Researcher: The target is a DUF2493 domain-containing protein from candidate division WWE3 bacterium RIFOXYD1_FULL_39_9: MAKIKIGIVGSRRRDEYRDYKKIKDAFDDIYEEDDWIVSGGCPEGGDRFAEDIAKNRGIPILIFYPNWNKYRKGAGFVRNTFIAEESDVLIACVAKDRKGGTEDTIKKFLRRGKKRGIQENKLYLV

The starting design is a 65-residue minibinder: MKYLIKEKYIPKNSGLKKDEIVEELYKQLDKFEEEHKEGKLIPKSNVVILFEDGSYLIQLKFIIQ

Structure prediction before any mutation:
Amino acid sequence: MAKIKIGIVGSRRRDEYRDYKKIKDAFDDIYEEDDWIVSGGCPEGGDRFAEDIAKNRGIPILIFYPNWNKYRKGAGFVRNTFIAEESDVLIACVAKDRKGGTEDTIKKFLRRGKKRGIQENKLYLV
Amino acid sequence: MKYLIKEKYIPKNSGLKKDEIVEELYKQLDKFEEEHKEGKLIPKSNVVILFEDGSYLIQLKFIIQ
């Protein structure tokens, strides 16, 4: 069982090596033995980087794939709820305009954290 | 509220690629829903866990009404 689950999310528009490096640096500052990674299964951006980090470091990863068969256009939105609920810590690589699906996950994570008490230092924006 | 958990282990030497794992996830969801279509199942989560040895665990959680 995981000690802490570290969610990694990011805009598909943040898909370059410099974005990976920022996510990895934040991850390295947080990571401790027996932590696991949580991601959303997208082949681009933070989800891709999460899988790369997990593979390179030998860390188990929970991948919440959207259920397109069940929810059609809403599948990503439903999937984001699972990520927000499962993650103890969230690293979010955001787009400059602060728009897109990553913002949905951030909002859900912060809303859950507010209900559970003080968790202001568990969100890491990169 | 009652939870049902279904799991399917996929060993590292299965030969399945990522797309095939995701397709298997959806097949397992459809199979479980068909087996329980008289009761109301509400999907709670559907996750693929990839372990460091390259094996996968498909884990499905449902709420039963």

Where do they meet?

Modeller: The binder's third strand pairs with target Ile61 and Ile63. Its first helix lies along target Tyr65 to Lys70, and its second strand reaches target Phe82. All structures and binding changes here are computed, not measured.

Researcher: Compare Y26R plus F51L with the start: which binds more tightly?

Modeller: The start, by a wide predicted margin. Binder Tyr26 hydrogen-bonds to target Pro66's backbone, and binder Phe51 rests against target Trp36 and Pro60. Either lost ring could matter, but the variant has no reliable pose.

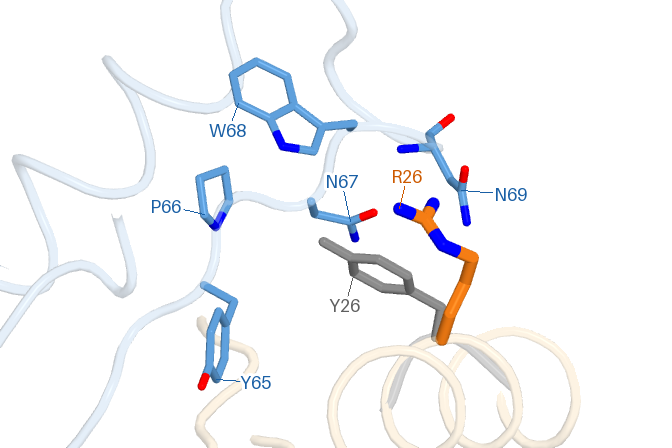
Y26R overlaid on the earlier pose near target Tyr65 to Asn69, with the old side chain gray, the new orange and target residues blue. Each close-up shows one of several predicted models, with close polar atoms joined by dashes; the text counts only contacts that most of the models share.

Researcher: Does S45V bring stronger binding?

Modeller: No, predicted binding weakens sharply. Binder Ser45, on the second strand, sits against target Phe82. Branched valine may fit poorly there, though its placement is uncertain.

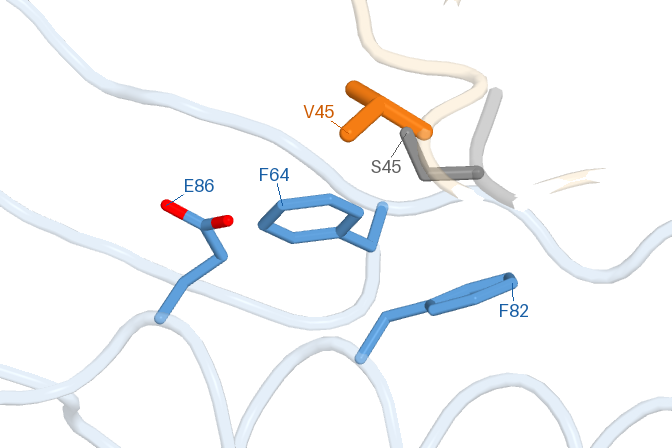
S45V beside target Phe64, Phe82 and Glu86.

Researcher: Would ordering V22M with E52S give me a better binder?

Modeller: No, a far worse one is predicted. Binder Val22 touches target Tyr65, and binder Glu52 meets target Gly58 and Pro60. Without a dependable pose or separate swaps, neither takes the blame.

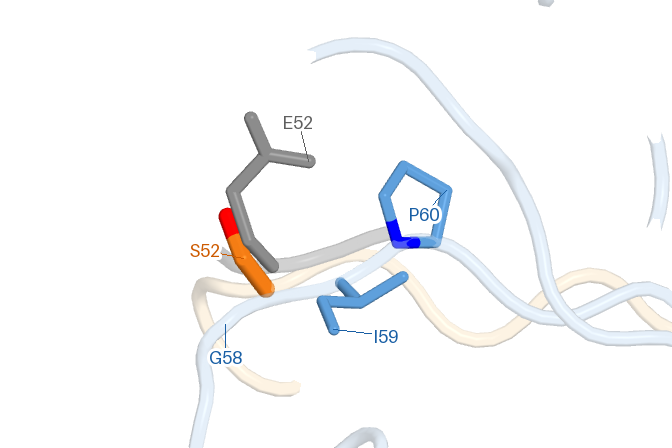
E52S beside target Gly58, Ile59 and Pro60.

Researcher: Assess whether E52F damages binding.

Modeller: It does; predicted binding suffers. A large ring in this binder loop may suit target Gly58 and Pro60 less than flexible, polar glutamate, but its contacts are unresolved.

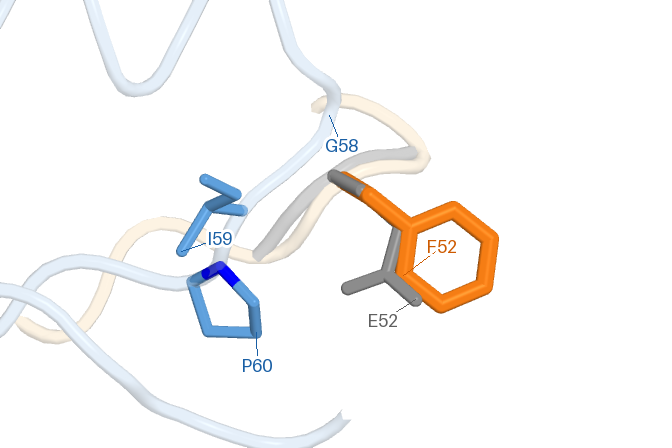
E52F beside target Gly58, Ile59 and Pro60.

Researcher: Is V47S a swap I'd regret ordering?

Modeller: No, it greatly improves predicted binding and becomes the current lead. In the binder's loop, valine touches target Leu62, Ile63 and Phe64; serine keeps only Phe64. The helix contacts also change: binder Tyr26 reaches target Trp68, binder Leu29 meets target Asn67, and binder Asp30 hydrogen-bonds to target Asn69, although the salt bridge to target Lys70 goes. Perhaps removing valine's branch lets the binder settle differently.

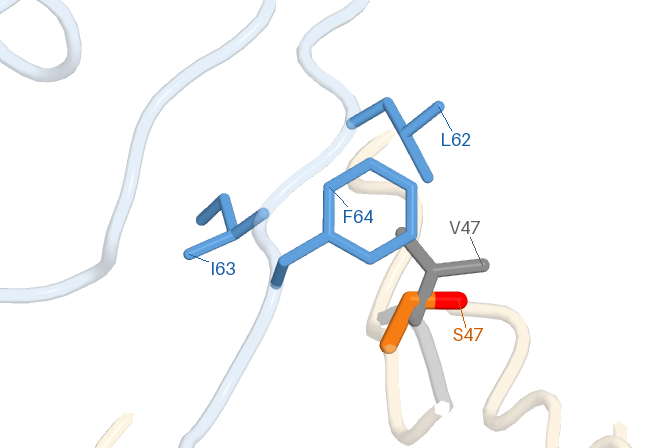
V47S beside target Leu62, Ile63 and Phe64.

Researcher: Which binds more tightly, the current lead or its Y26W variant?

Modeller: The lead, by far, in the predictions. Its Tyr26 hydrogen-bonds to target Pro66's backbone and leans on target Trp68. Bulkier tryptophan may not fit that arrangement; no trustworthy pose emerges.

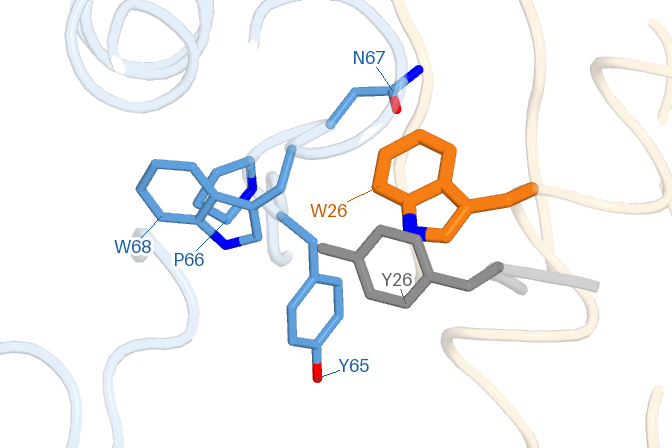
Y26W beside target Tyr65 to Trp68.

Researcher: Does Y26W together with E52K strengthen binding?

Modeller: No, modelled binding falls steeply. Binder Trp26 covers target Tyr65 to Asn67 without tyrosine's hydrogen bond, and the helix also loses hydrogen bonds to target Asn67 and Asn69. Binder Lys52 keeps the contact with target Gly58.

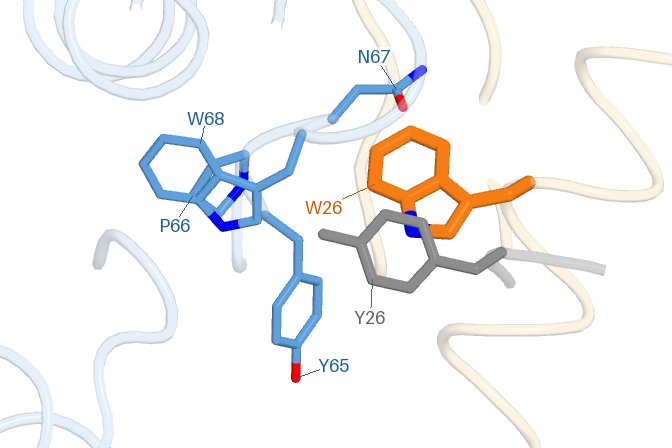
Y26W near target Tyr65, Pro66, Asn67 and Trp68.

Researcher: Would Y26W with P43L give me a better binder?

Modeller: No, a much worse one is expected. The helix loses the same hydrogen bonds. On the second strand, binder Pro43 touches target Lys70, whereas leucine finds no steady partner.

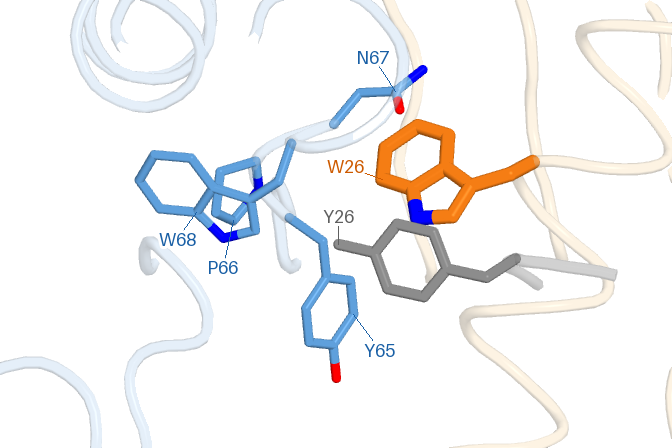
Y26W with target Tyr65 to Trp68.

Researcher: Assess whether E52K alone damages binding.

Modeller: It doesn't; predicted binding is about the same, so the lead stays. Binder Glu52 rests on target Gly58, while lysine only grazes that loop. Charge seems unimportant here, which implicates tryptophan in the earlier Y26W and E52K step.

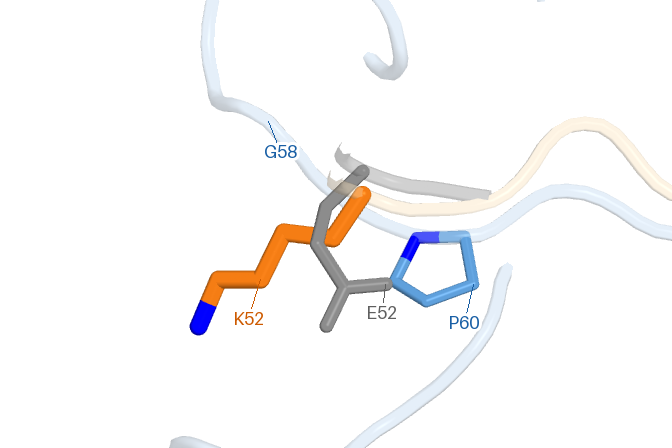
E52K beside target Gly58 and Pro60.

Researcher: Would I regret ordering K18Q?

Modeller: Probably; predicted binding gets worse. Lys18, on the binder's helix, forms a salt bridge with target Glu51. Glutamine hydrogen-bonds to target Glu51, Lys55 and Tyr65, but these neutral bonds apparently cannot replace the charge pair.

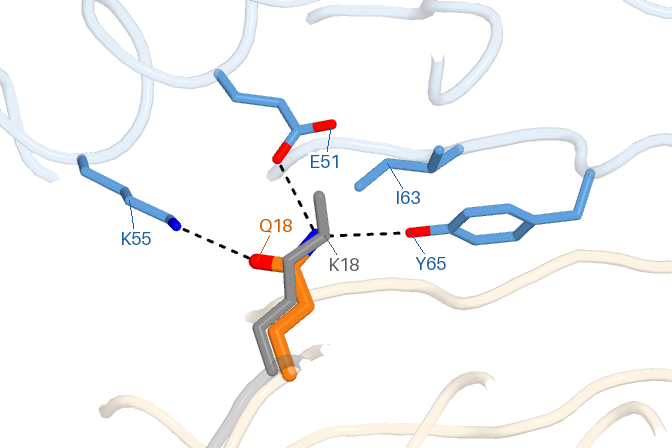
K18Q beside target Glu51, Lys55 and Tyr65.

Researcher: Compare I42Q with the current lead: which binds more tightly?

Modeller: The lead is predicted to, by a lot. Ile42, on the binder's second strand, only brushes target Lys70, while glutamine hydrogen-bonds to it. The contacts don't explain the loss.

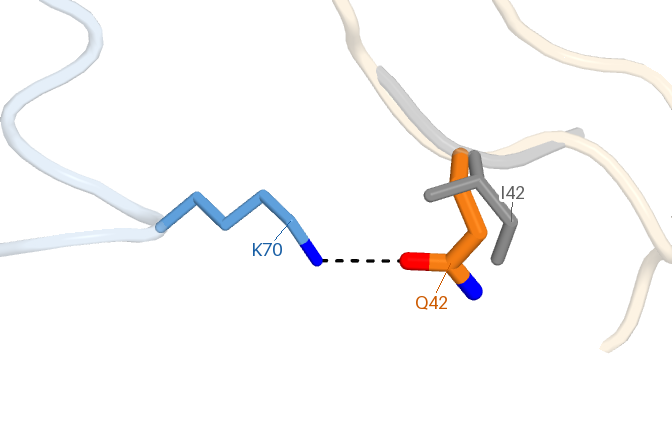
I42Q beside target Lys70.

Researcher: Does E33N bring stronger binding?

Modeller: No, computed binding weakens greatly. Glu33, on the binder's helix, hydrogen-bonds to target Asn67. Shorter, uncharged asparagine may not reach, though the variant cannot be placed reliably.

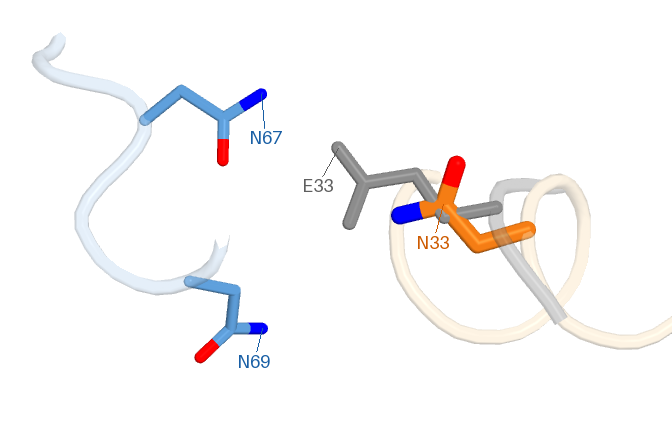
E33N beside target Asn67 and Asn69.

Researcher: Would ordering V48G give me a better binder?

Modeller: No, a far worse one, by prediction. Binder Val48 pairs backbones with target Ile63 and touches target Tyr65. Glycine removes the side chain and probably loosens the strand; the pose becomes uncertain.

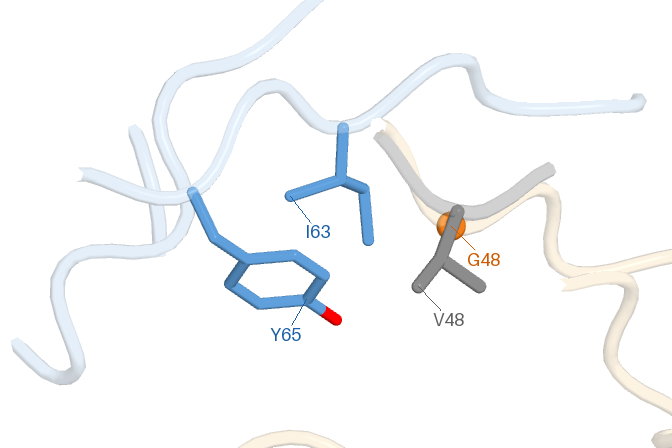
V48G beside target Ile63 and Tyr65.

Researcher: Assess whether E33R with L50P damages binding.

Modeller: It does; predicted binding suffers badly, and the pose changes. Binder Arg33 loses glutamate's bond to target Asn67. Binder Leu50 pairs backbones with target Ile61, whereas proline, lacking an amide hydrogen, ends up against target Tyr65 and Asn67. Either swap could be responsible.

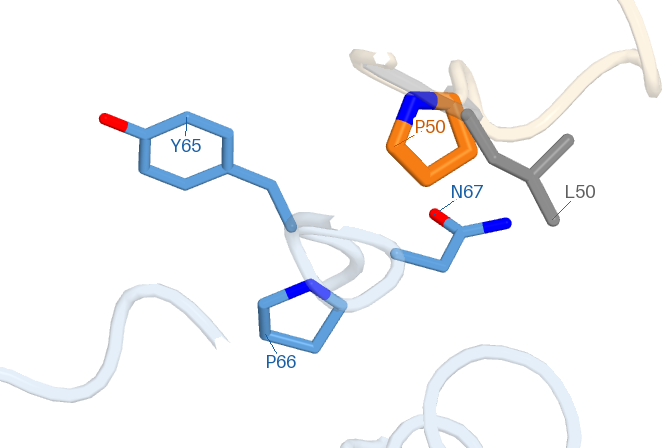
L50P near target Tyr65 to Asn67, with the old binder overlaid on the new pose.

Researcher: Is P43L with S47P something I'd regret ordering?

Modeller: No, predicted binding improves, and both join the current lead. Binder residue 43 moves from target Lys70 to Phe82, a natural partner for leucine. Binder Pro47 keeps target Phe64 and adds Leu62. Meanwhile, binder Tyr26 leaves target Trp68 and shifts its hydrogen bond to target Tyr65's backbone. Added hydrophobic packing may explain the gain, but this step isolates neither swap.

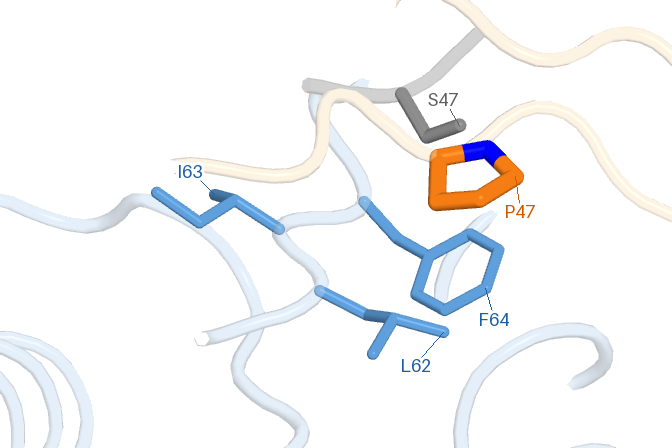
S47P beside target Leu62, Ile63 and Phe64.

Researcher: Compare this lead with its Y26W variant: which binds more tightly?

Modeller: The variant is predicted to, and becomes the current lead. Binder Trp26 trades tyrosine's hydrogen bond for packing across target Tyr65, Pro66 and Asn67, and binder Asn46 gains target Phe82. Tryptophan makes those same contacts in losing variants, so context seems decisive. With binder Pro47 present, the helix has already left target Trp68, perhaps leaving the larger ring less to disrupt.

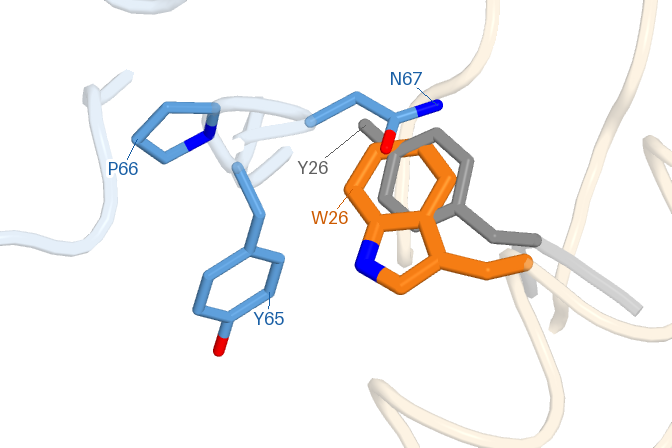
Y26W beside target Tyr65, Pro66 and Asn67.

Researcher: Does V22Q with N46T strengthen binding?

Modeller: No, modelled binding weakens. Binder Gln22 still touches target Tyr65, but Thr46 in the binder's loop only skims target Phe82. Binder Leu43, Ser45 and Pro47 lose target Phe82, Glu86 and Leu62 respectively. Either swap might unsettle that stretch.

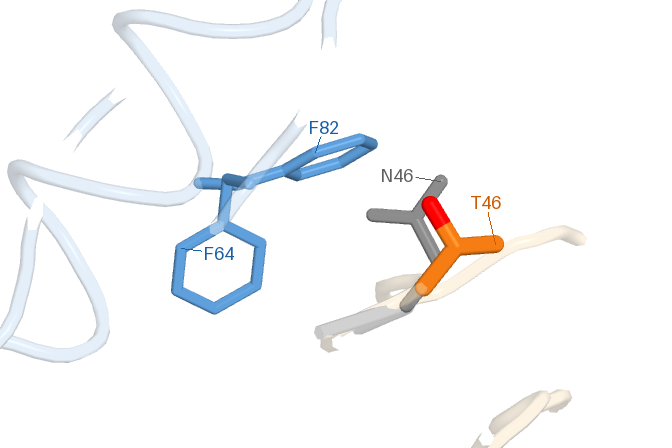
N46T beside target Phe64 and Phe82.

Researcher: Would K44L with N46W give me a better binder?

Modeller: No, a far worse one is predicted. Binder residue 44 hardly reaches target Phe82 either way. Binder Trp46 keeps target Phe82 and adds Tyr71, but the neighbouring contacts lost in the previous step go again, possibly through crowding.

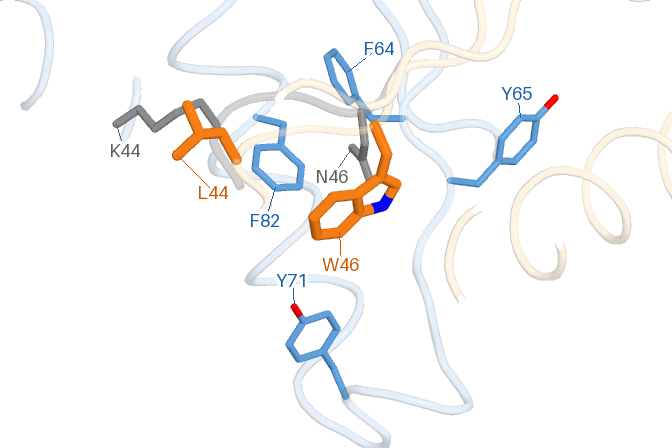
N46W and K44L near target Phe64, Tyr71 and Phe82.

Researcher: Assess whether F51Y with E52K damages binding.

Modeller: It does; predicted binding suffers severely. Binder residue 51 leaves target Trp36 and Pro60 for Lys55 and Ile61, pairing backbones with the latter, while binder residue 52 moves from target Gly58 to Pro60. The strand appears to slip. E52K alone is neutral on an earlier lead, so tyrosine's hydroxyl at a hydrophobic patch is the likelier cause.

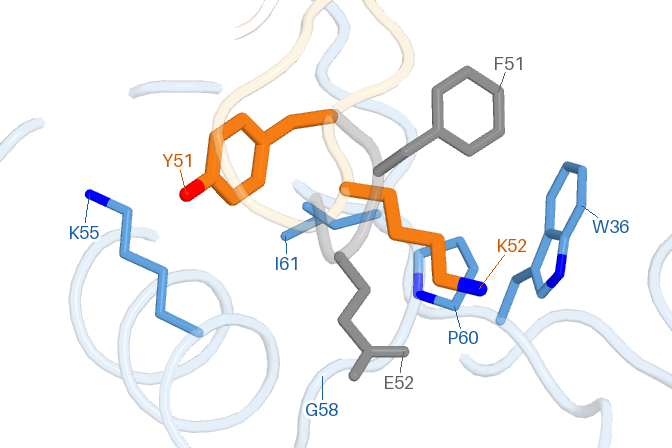
F51Y and E52K near target Trp36, Lys55, Pro60 and Ile61.

Researcher: Which design comes out best overall?

Modeller: The one carrying Y26W, P43L and V47P relative to the start, with a confidently modelled interface and far better predicted binding: MKYLIKEKYIPKNSGLKKDEIVEELWKQLDKFEEEHKEGKLILKSNPVILFEDGSYLIQLKFIIQ

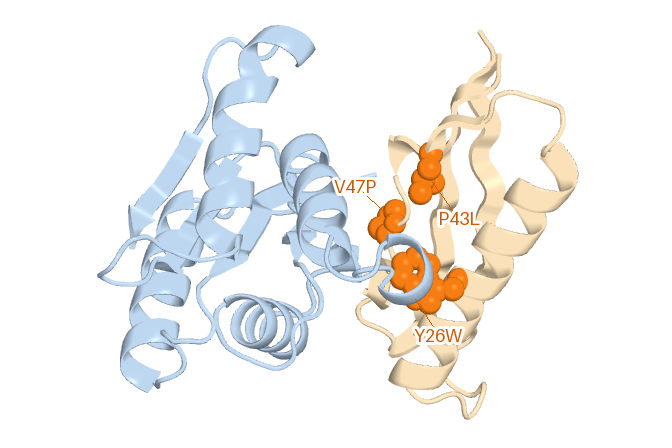
The final complex, with the target pale blue, the binder pale orange and side chains that differ from the start as orange spheres.

Researcher: What does this target want from a binder?

Modeller: The predictions favor a hydrophobic strand, with binder Val48 and Leu50 pairing with target Ile63 and Ile61, and binder Ile49 and Phe51 covering target Trp36. Just before it, they favor binder Leu43 and Asn46 against target Phe82, a small polar binder Ser45 bonding to target Glu86, and binder Pro47 on target Leu62 and Phe64.

On the binder's helix, they favor Lys18 and Glu33 as charge partners for target Glu51 and Lys70, with compact Val22 and an aromatic residue 26 facing the target's Tyr65 loop. Tryptophan wins there only with binder Leu43 and Pro47 both in place.

They argue against glycine or proline in the pairing strand, and against valine at binder positions 45 and 47, glutamine at 42 and phenylalanine at 52, where either charge is tolerated. A new contact is not enough by itself, so judge each swap by what happens across the whole interface.